Substitutions in a nanobody designed against a DUF1905 domain-containing protein

The starting design was a 126-residue nanobody modelled against the strands and an adjoining loop of its target, a DUF1905 domain-containing protein. All three complementarity-determining regions (CDRs) and part of the framework met this surface.

Target sequence: MIITFEAELWSWTARRADSWTFVSLPTDVSEEIRELPGPPRRGFGSLRVRVTVGDSTWATSIFPDKERSCYVLPVKRSIREAEAIEAGDVTTVRLELLD

Starting nanobody: QVQLVESGGGLVQPGGSLRLSCAASGFTSTTFKVEAMGWFRQAPGQGLEAVAAIFINYPLTYYADSVKGRFTISRDNSKNTLYLQMNSLRAEDTAVYYCAAEEYSLVNPPLIRAYWGQGTLVTVSS

The two are predicted to dock like this:
Amino acid sequence: MIITFEAELWSWTARRADSWTFVSLPTDVSEEIRELPGPPRRGFGSLRVRVTVGDSTWATSIFPDKERSCYVLPVKRSIREAEAIEAGDVTTVRLELLD
Amino acid sequence: QVQLVESGGGLVQPGGSLRLSCAASGFTSTTFKVEAMGWFRQAPGQGLEAVAAIFINYPLTYYADSVKGRFTISRDNSKNTLYLQMNSLRAEDTAVYYCAAEEYSLVNPPLIRAYWGQGTLVTVSS
Repeated sequence: MIITFEAELWSWTARRADSWTFVSLPTDVSEEIRELPGPPRRGFGSLRVRVTVGDSTWATSIFPDKERSCYVLPVKRSIREAEAIEAGDVTTVRLELLD
Repeated sequence: QVQLVESGGGLVQPGGSLRLSCAASGFTSTTFKVEAMGWFRQAPGQGLEAVAAIFINYPLTYYADSVKGRFTISRDNSKNTLYLQMNSLRAEDTAVYYCAAEEYSLVNPPLIRAYWGQGTLVTVSS
């Protein structure tokens, strides 16, 4: 399954100044992924993906986010620096489900 | 060798509380990285249900709908110990609870490994 979408980068900051940057998958795409047929779940709901943003391609995971009713994709600092993007920017994400 | 050892199960009345612990050791590989740790449960005659998890490298947790607001997962990094605080217990929470961990390989394509504890029984009964 291969998905392309535009998403805004957003930040989460812990009390000790730790921060993470994410994009959220569209709600309808997130629901479609949750409804994929298969055997009883063996994991905790994360999914392995290959991601392309600009000229960067890497493997990572998407994670269920209960508060947003969607999957979220972490976008690590090395990718943000290479692509010159930051929280508040909109970027095009190509995402391939692995498995 | 990766080992997960659960403790803290037992018999408790409805409305009571228990805290499960999972001592983790043996994550020494440089080619695999832990992504998640958490708890599954299996009630008699039922399949495995994912109860709660922490996604180790992110401020993200998972809870099954059946336990939201009653159970809290936490981790003490200094002791490599995972906890499940179970409050407001109900008869339907009766199950064997398993600590579990997921690793993925750092190579392409990624491989996934799962590790399981032996289980600890929780019985909620009047």

Numbering runs sequentially along each chain and follows no antibody scheme. Target loop residue F44 lay among binder A36, F40, A53, F55, A100 and E102. In CDR2, F55, Y58, P59 and L60 covered a largely aromatic patch that included target W12, W20, F22 and F63. Binder E35 hydrogen-bonded to target S46 and S61 and formed a salt bridge with R48, which also met CDR3 residues Y104 and P110.

All structures and outcomes here came from predicting and scoring the complex, and none was checked by experiment. Each trial was compared with the parent sequence, meaning the best design up to that point.

In trial 1, A114Y in CDR3 was predicted to be beneficial. Alanine had made no consistent target contact, whereas tyrosine grazed target R42 and G43, so its longer reach may have helped to cover that loop. Elsewhere, binder A50 gained contact with target F44, while A100 lost F44 and E102 lost its packing against G43. The substitution was carried forward.

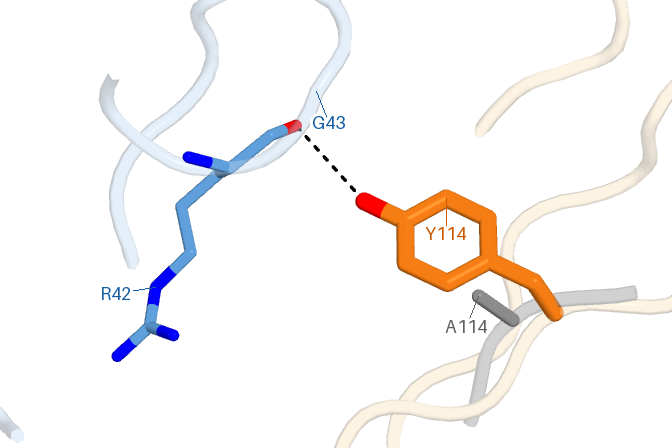
A114Y is shown near target R42 and G43, with the old side chain gray, the new one orange and target residues blue. Each close-up shows one of several predicted models, with close polar atoms joined by dashes; the description keeps to bonds found in a majority of the models.

Trial 2, A53K in CDR2, was strongly disfavored by the calculation. Alanine had rested against target F44, but the lysine variant could not be placed reliably. A long, charged side chain probably fitted poorly in the nonpolar space around that ring. A53 was retained.

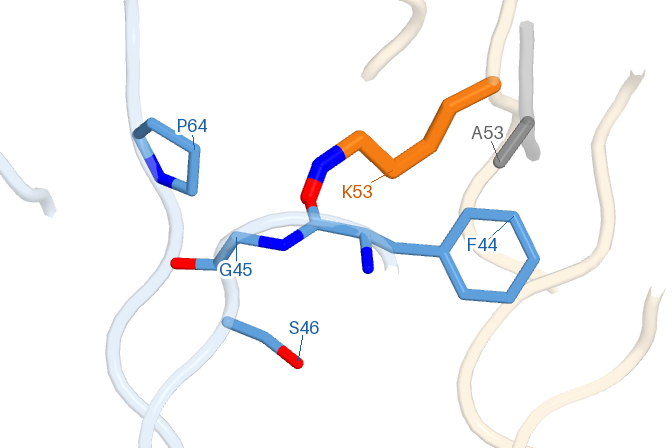
A53K is shown with target F44, G45, S46 and P64.

N108H in CDR3, trial 3, was predicted to be neutral. Asparagine had brushed target R50 and L98, while histidine found no lasting partner, and binder P110 lost its contact with target R48. These contacts apparently mattered little, and the parent sequence stood.

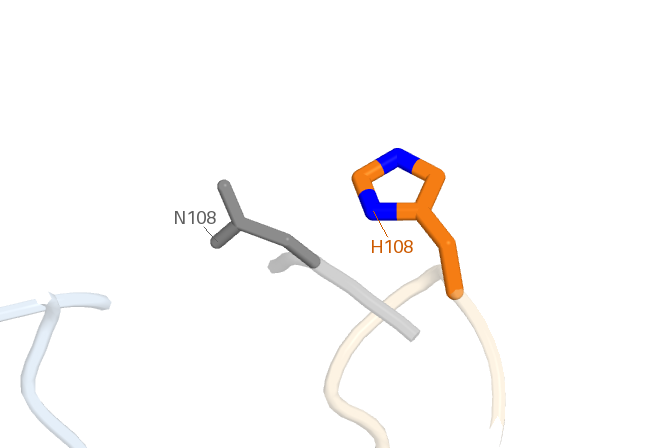
N108H is shown with the old binder superimposed on the new pose.

Trial 4 introduced A52W in the framework and was superior by the score. Both residues only skimmed target F44, so their direct contacts did not explain the gain. Binder Y63 newly lay against target K66, which may reflect an indirect adjustment of the interface. W52 joined Y114 in the parent sequence.

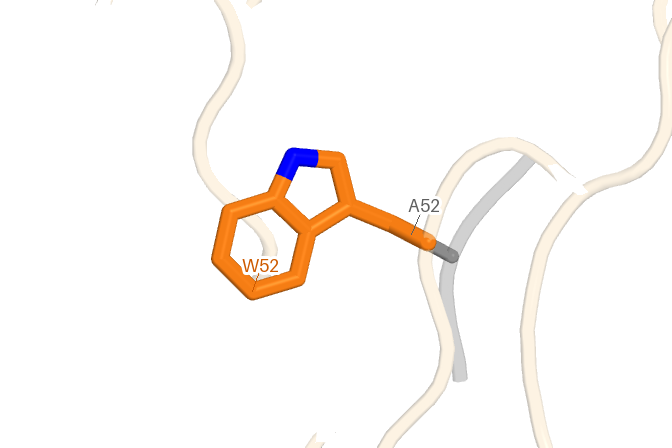
A52W is shown with no target residue near enough to draw.

In trial 5, Y104F in CDR3 was expected neither to help nor to hurt. In this parent the tyrosine had no persistent target contact, while phenylalanine leaned on target R48. The hydroxyl seemed dispensable, but its removal brought no advantage, and Y104 stayed.

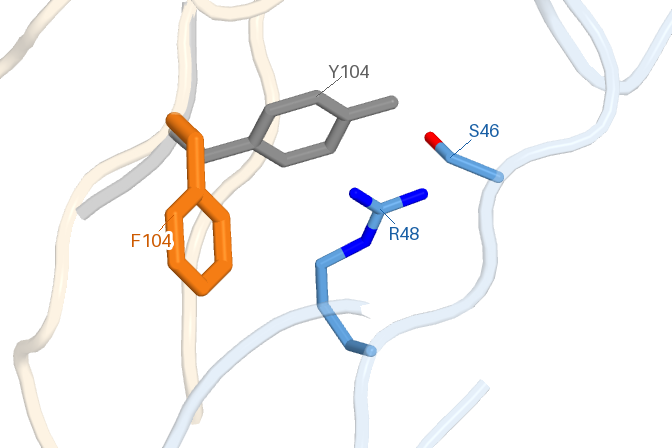
Y104F is shown beside target S46 and R48.

Trial 6, N108L, was about level with the parent sequence by the score and was not adopted. The asparagine by now hydrogen-bonded to target R50, which leucine only grazed. As with histidine, the result suggested a tolerant position.

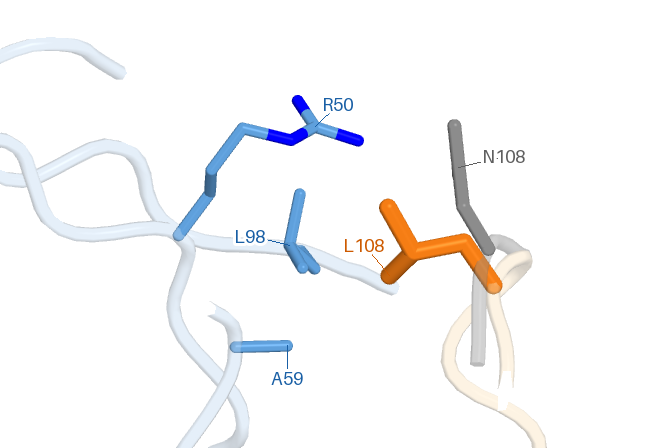
N108L is shown with target R50, A59 and L98.

The calculation was indifferent to I112V in CDR3, trial 7. Isoleucine and valine both lay against target R48, so the smaller branched side chain appeared sufficient for that contact. I112 remained.

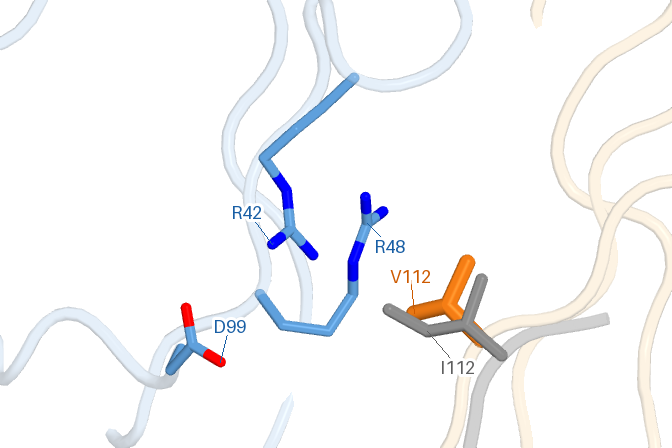
I112V is shown among target R42, R48 and D99.

In trial 8, I56F in CDR2 was predicted to be severely deleterious and was rejected. Isoleucine had no regular target contact, yet phenylalanine left the complex without a trustworthy arrangement. The contacts gave no explanation, although a bulky ring might have disturbed the loop that covered the target's aromatic patch.

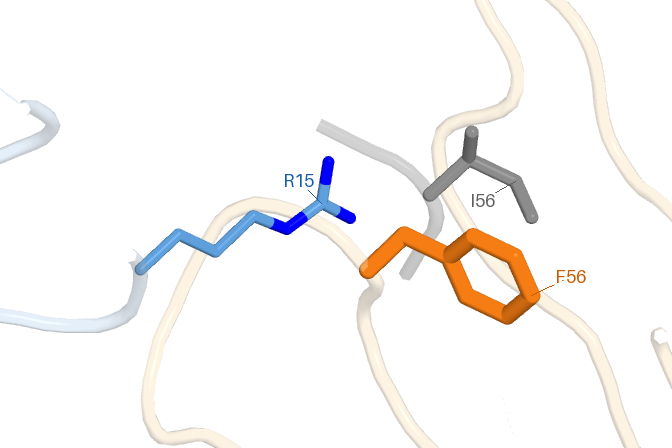
I56F is shown with target R15.

L106E in CDR3, trial 9, was expected to hurt. Leucine had lightly touched target A59, and glutamate held no stable contact. So small a loss was a weak explanation, though a charge may have suited these surroundings less than a nonpolar group. L106 was kept.

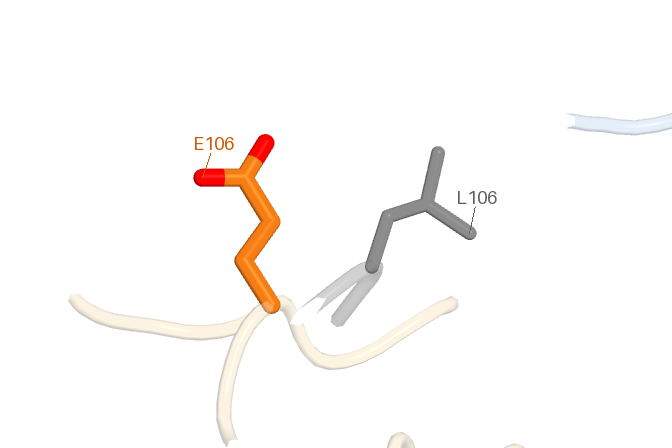
L106E is shown with the earlier binder overlaid on the new pose.

Trial 10, A53Y, was inferior by the score and was discarded. Tyrosine preserved the contact with target F44 and added a hydrogen bond to its backbone, but binder Y62 and Y63 both lost their packing against target K66. Taken with lysine, this suggested that position 53 needed to be small, with extra bulk perhaps shifting the binder on the target.

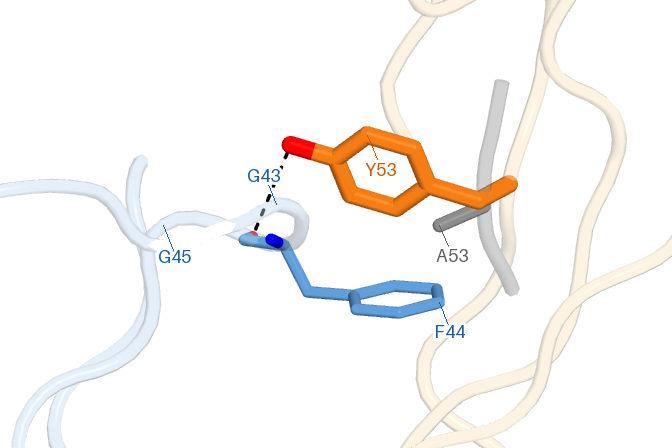
A53Y is shown beside target G43, F44 and G45.

The calculation disfavored E102S in CDR3, trial 11. Glutamate had made glancing contacts with target R42, G43, F44 and S46, of which serine kept only F44. Length, and possibly negative charge near R42, seemed useful along this loop. E102 stayed.

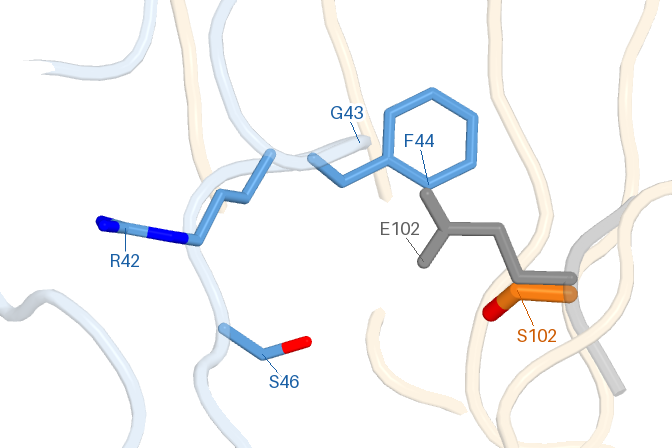
E102S is shown with target R42, G43, F44 and S46.

Trial 12, Y104R, was far inferior by the score and was dropped. Although the tyrosine had lacked a consistent contact, arginine gave no dependable placement of the binder. Since phenylalanine had been tolerated, plausible causes were loss of the aromatic ring or a positive charge close to target R48.

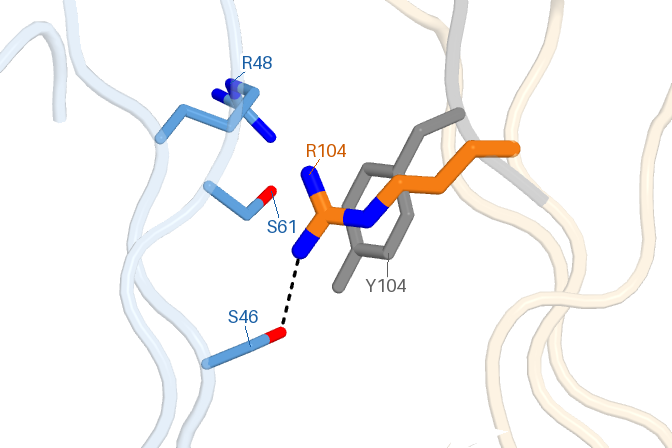
Y104R is shown near target S46, R48 and S61.

In trial 13, Y114D was predicted to be deleterious. Tyrosine had brushed target R41 and G43 in this parent, whereas aspartate formed a salt bridge with R42. An exposed ion pair competes with water and often yields little. Tyrosine, which was retained, had outranked both alanine and aspartate, suggesting that its broad ring mattered.

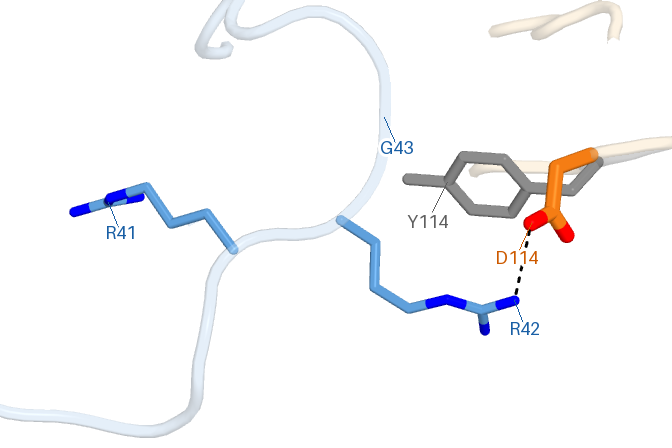
Y114D is shown with target R41, R42 and G43.

The framework substitution A50L, trial 14, was predicted to be neutral. Both side chains contacted target F44, and binder Y62 gained a contact with target P64. This side of the pocket apparently had room for leucine without rewarding it, so A50 remained.

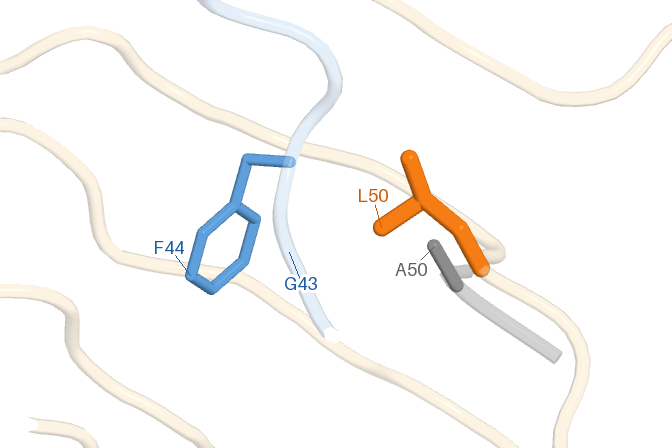
A50L is shown beside target G43 and F44.

Trial 15, A100V in CDR3, was neither favored nor disfavored by the calculation. Alanine was again touching target F44 in this parent, and valine did likewise. A little more nonpolar bulk seemed acceptable, but the parent sequence was unchanged.

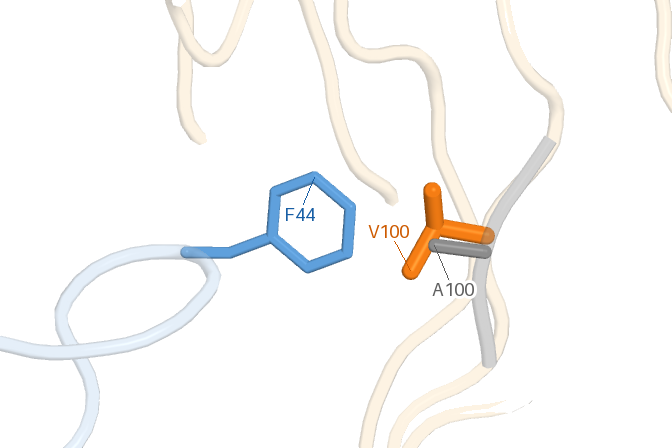
A100V is shown with target F44.

In trial 16, P110G in CDR3 was expected to help. Proline had rested on target R48 and L98, whereas glycine only skimmed these and D99. However, neighboring binder P109 gained a backbone hydrogen bond with R48. Binder F55 also reached target S46, and Y62 exchanged target K66 for F44. Glycine permits backbone angles that proline forbids, which may have let the loop settle more favorably. G110 entered the parent sequence.

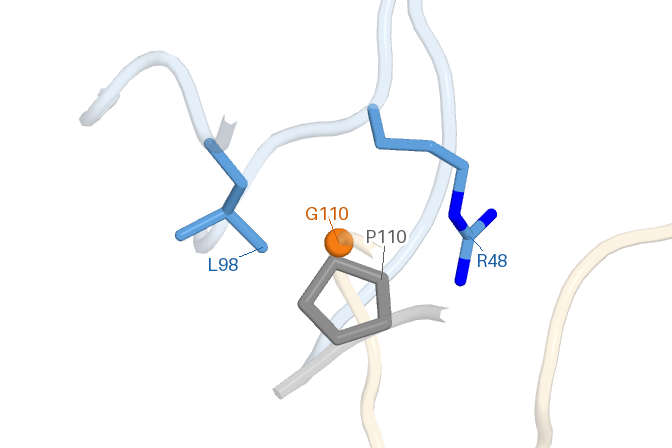
P110G is shown near target R48 and L98.

G110Y, trial 17, was disfavored by the calculation. Tyrosine replaced glycine's light contacts with packing against target L98, which binder P109 also reached, but binder Y114 lost a hydrogen bond to the backbone of target G43. Glycine had outranked both proline and tyrosine, so backbone freedom probably counted for more than covering L98. G110 was kept.

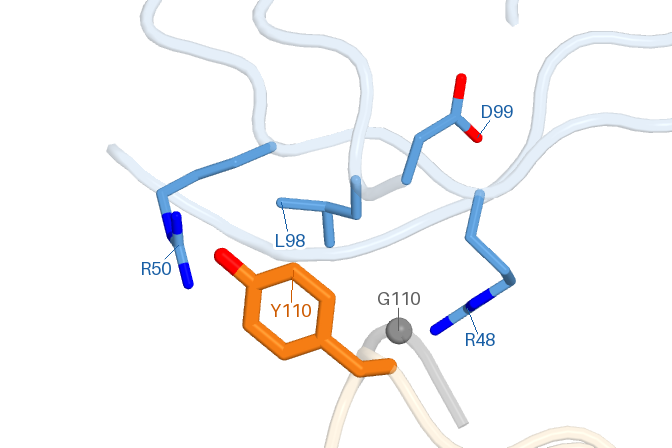
G110Y is shown with target R48, R50, L98 and D99.

In trial 18, F55Y in CDR2 was roughly equivalent by the score. Both rings lay against target F44, F63 and P64. Tyrosine added a hydrogen bond to the F44 backbone but gave up the S46 contact, and the shared ring appeared to be the important feature. F55 stayed.

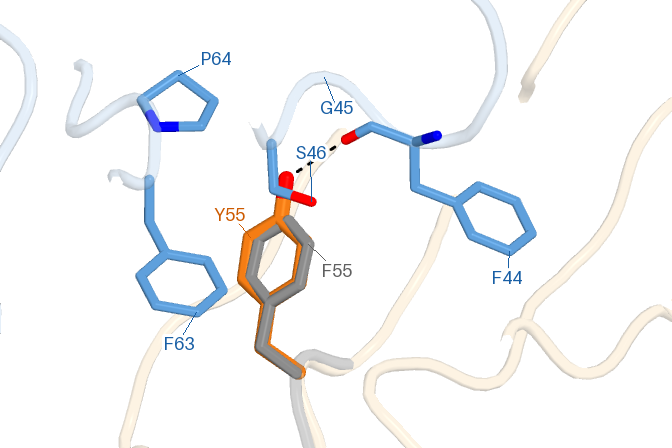
F55Y is shown among target F44, G45, S46, F63 and P64.

Trial 19, I112L, was predicted to be neutral and was not carried forward. Leucine met target R48 as isoleucine had, although binder Y114 lost its hydrogen bond to the target G43 backbone. Together with valine, this suggested that the exact aliphatic shape mattered little.

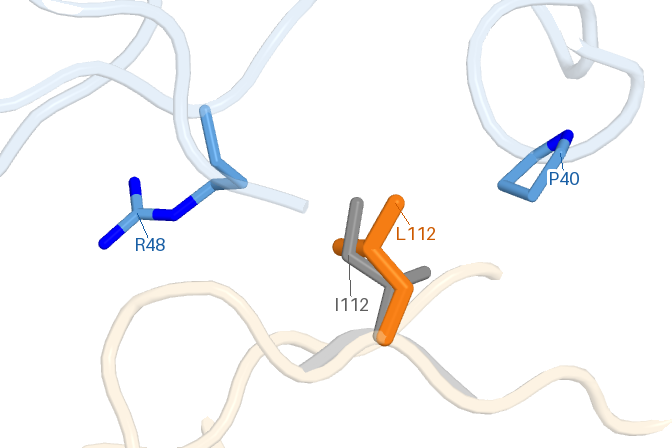
I112L is shown with target P40 and R48.

The best design overall was A52W/P110G/A114Y, from trial 16. It was far superior to the start by the score, and its interface was predicted with confidence.

Final nanobody: QVQLVESGGGLVQPGGSLRLSCAASGFTSTTFKVEAMGWFRQAPGQGLEAVWAIFINYPLTYYADSVKGRFTISRDNSKNTLYLQMNSLRAEDTAVYYCAAEEYSLVNPGLIRYYWGQGTLVTVSS

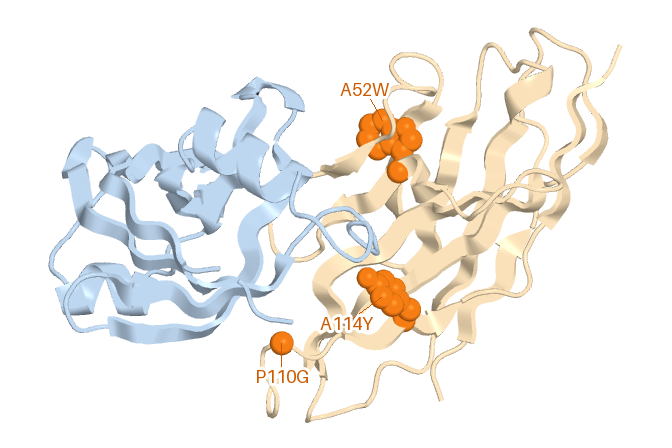
The whole final complex is shown with the target pale blue, the binder pale orange and the A52W/P110G/A114Y substitutions as orange spheres.

Against this target, the predictions favored a nonpolar pocket for target F44, built from binder A36, F40, A50, A53, F55 and Y62. Position 53 did best with alanine, whereas 50 and 100 accepted somewhat larger aliphatic groups and 55 accepted either ring tried. Tryptophan was preferred to alanine at 52, for reasons that remained unclear. Binder Y58, P59 and L60 covered the target's aromatic patch, E35 hydrogen-bonded to target S61, and Y63 and D65 engaged target K66, although none of these positions was varied.

In CDR3, the predictions favored glutamate at 102 near target S46, an aromatic ring at 104 and an aliphatic side chain at 112 against target R48, flexible glycine at 110, and tyrosine at 114 over target G43. They disfavored added bulk at 53, 56 and 110, shortening 102 to serine, and the charges tried at 53, 104, 106 and 114. A new hydrogen bond or salt bridge was not in itself enough to improve the predicted interface.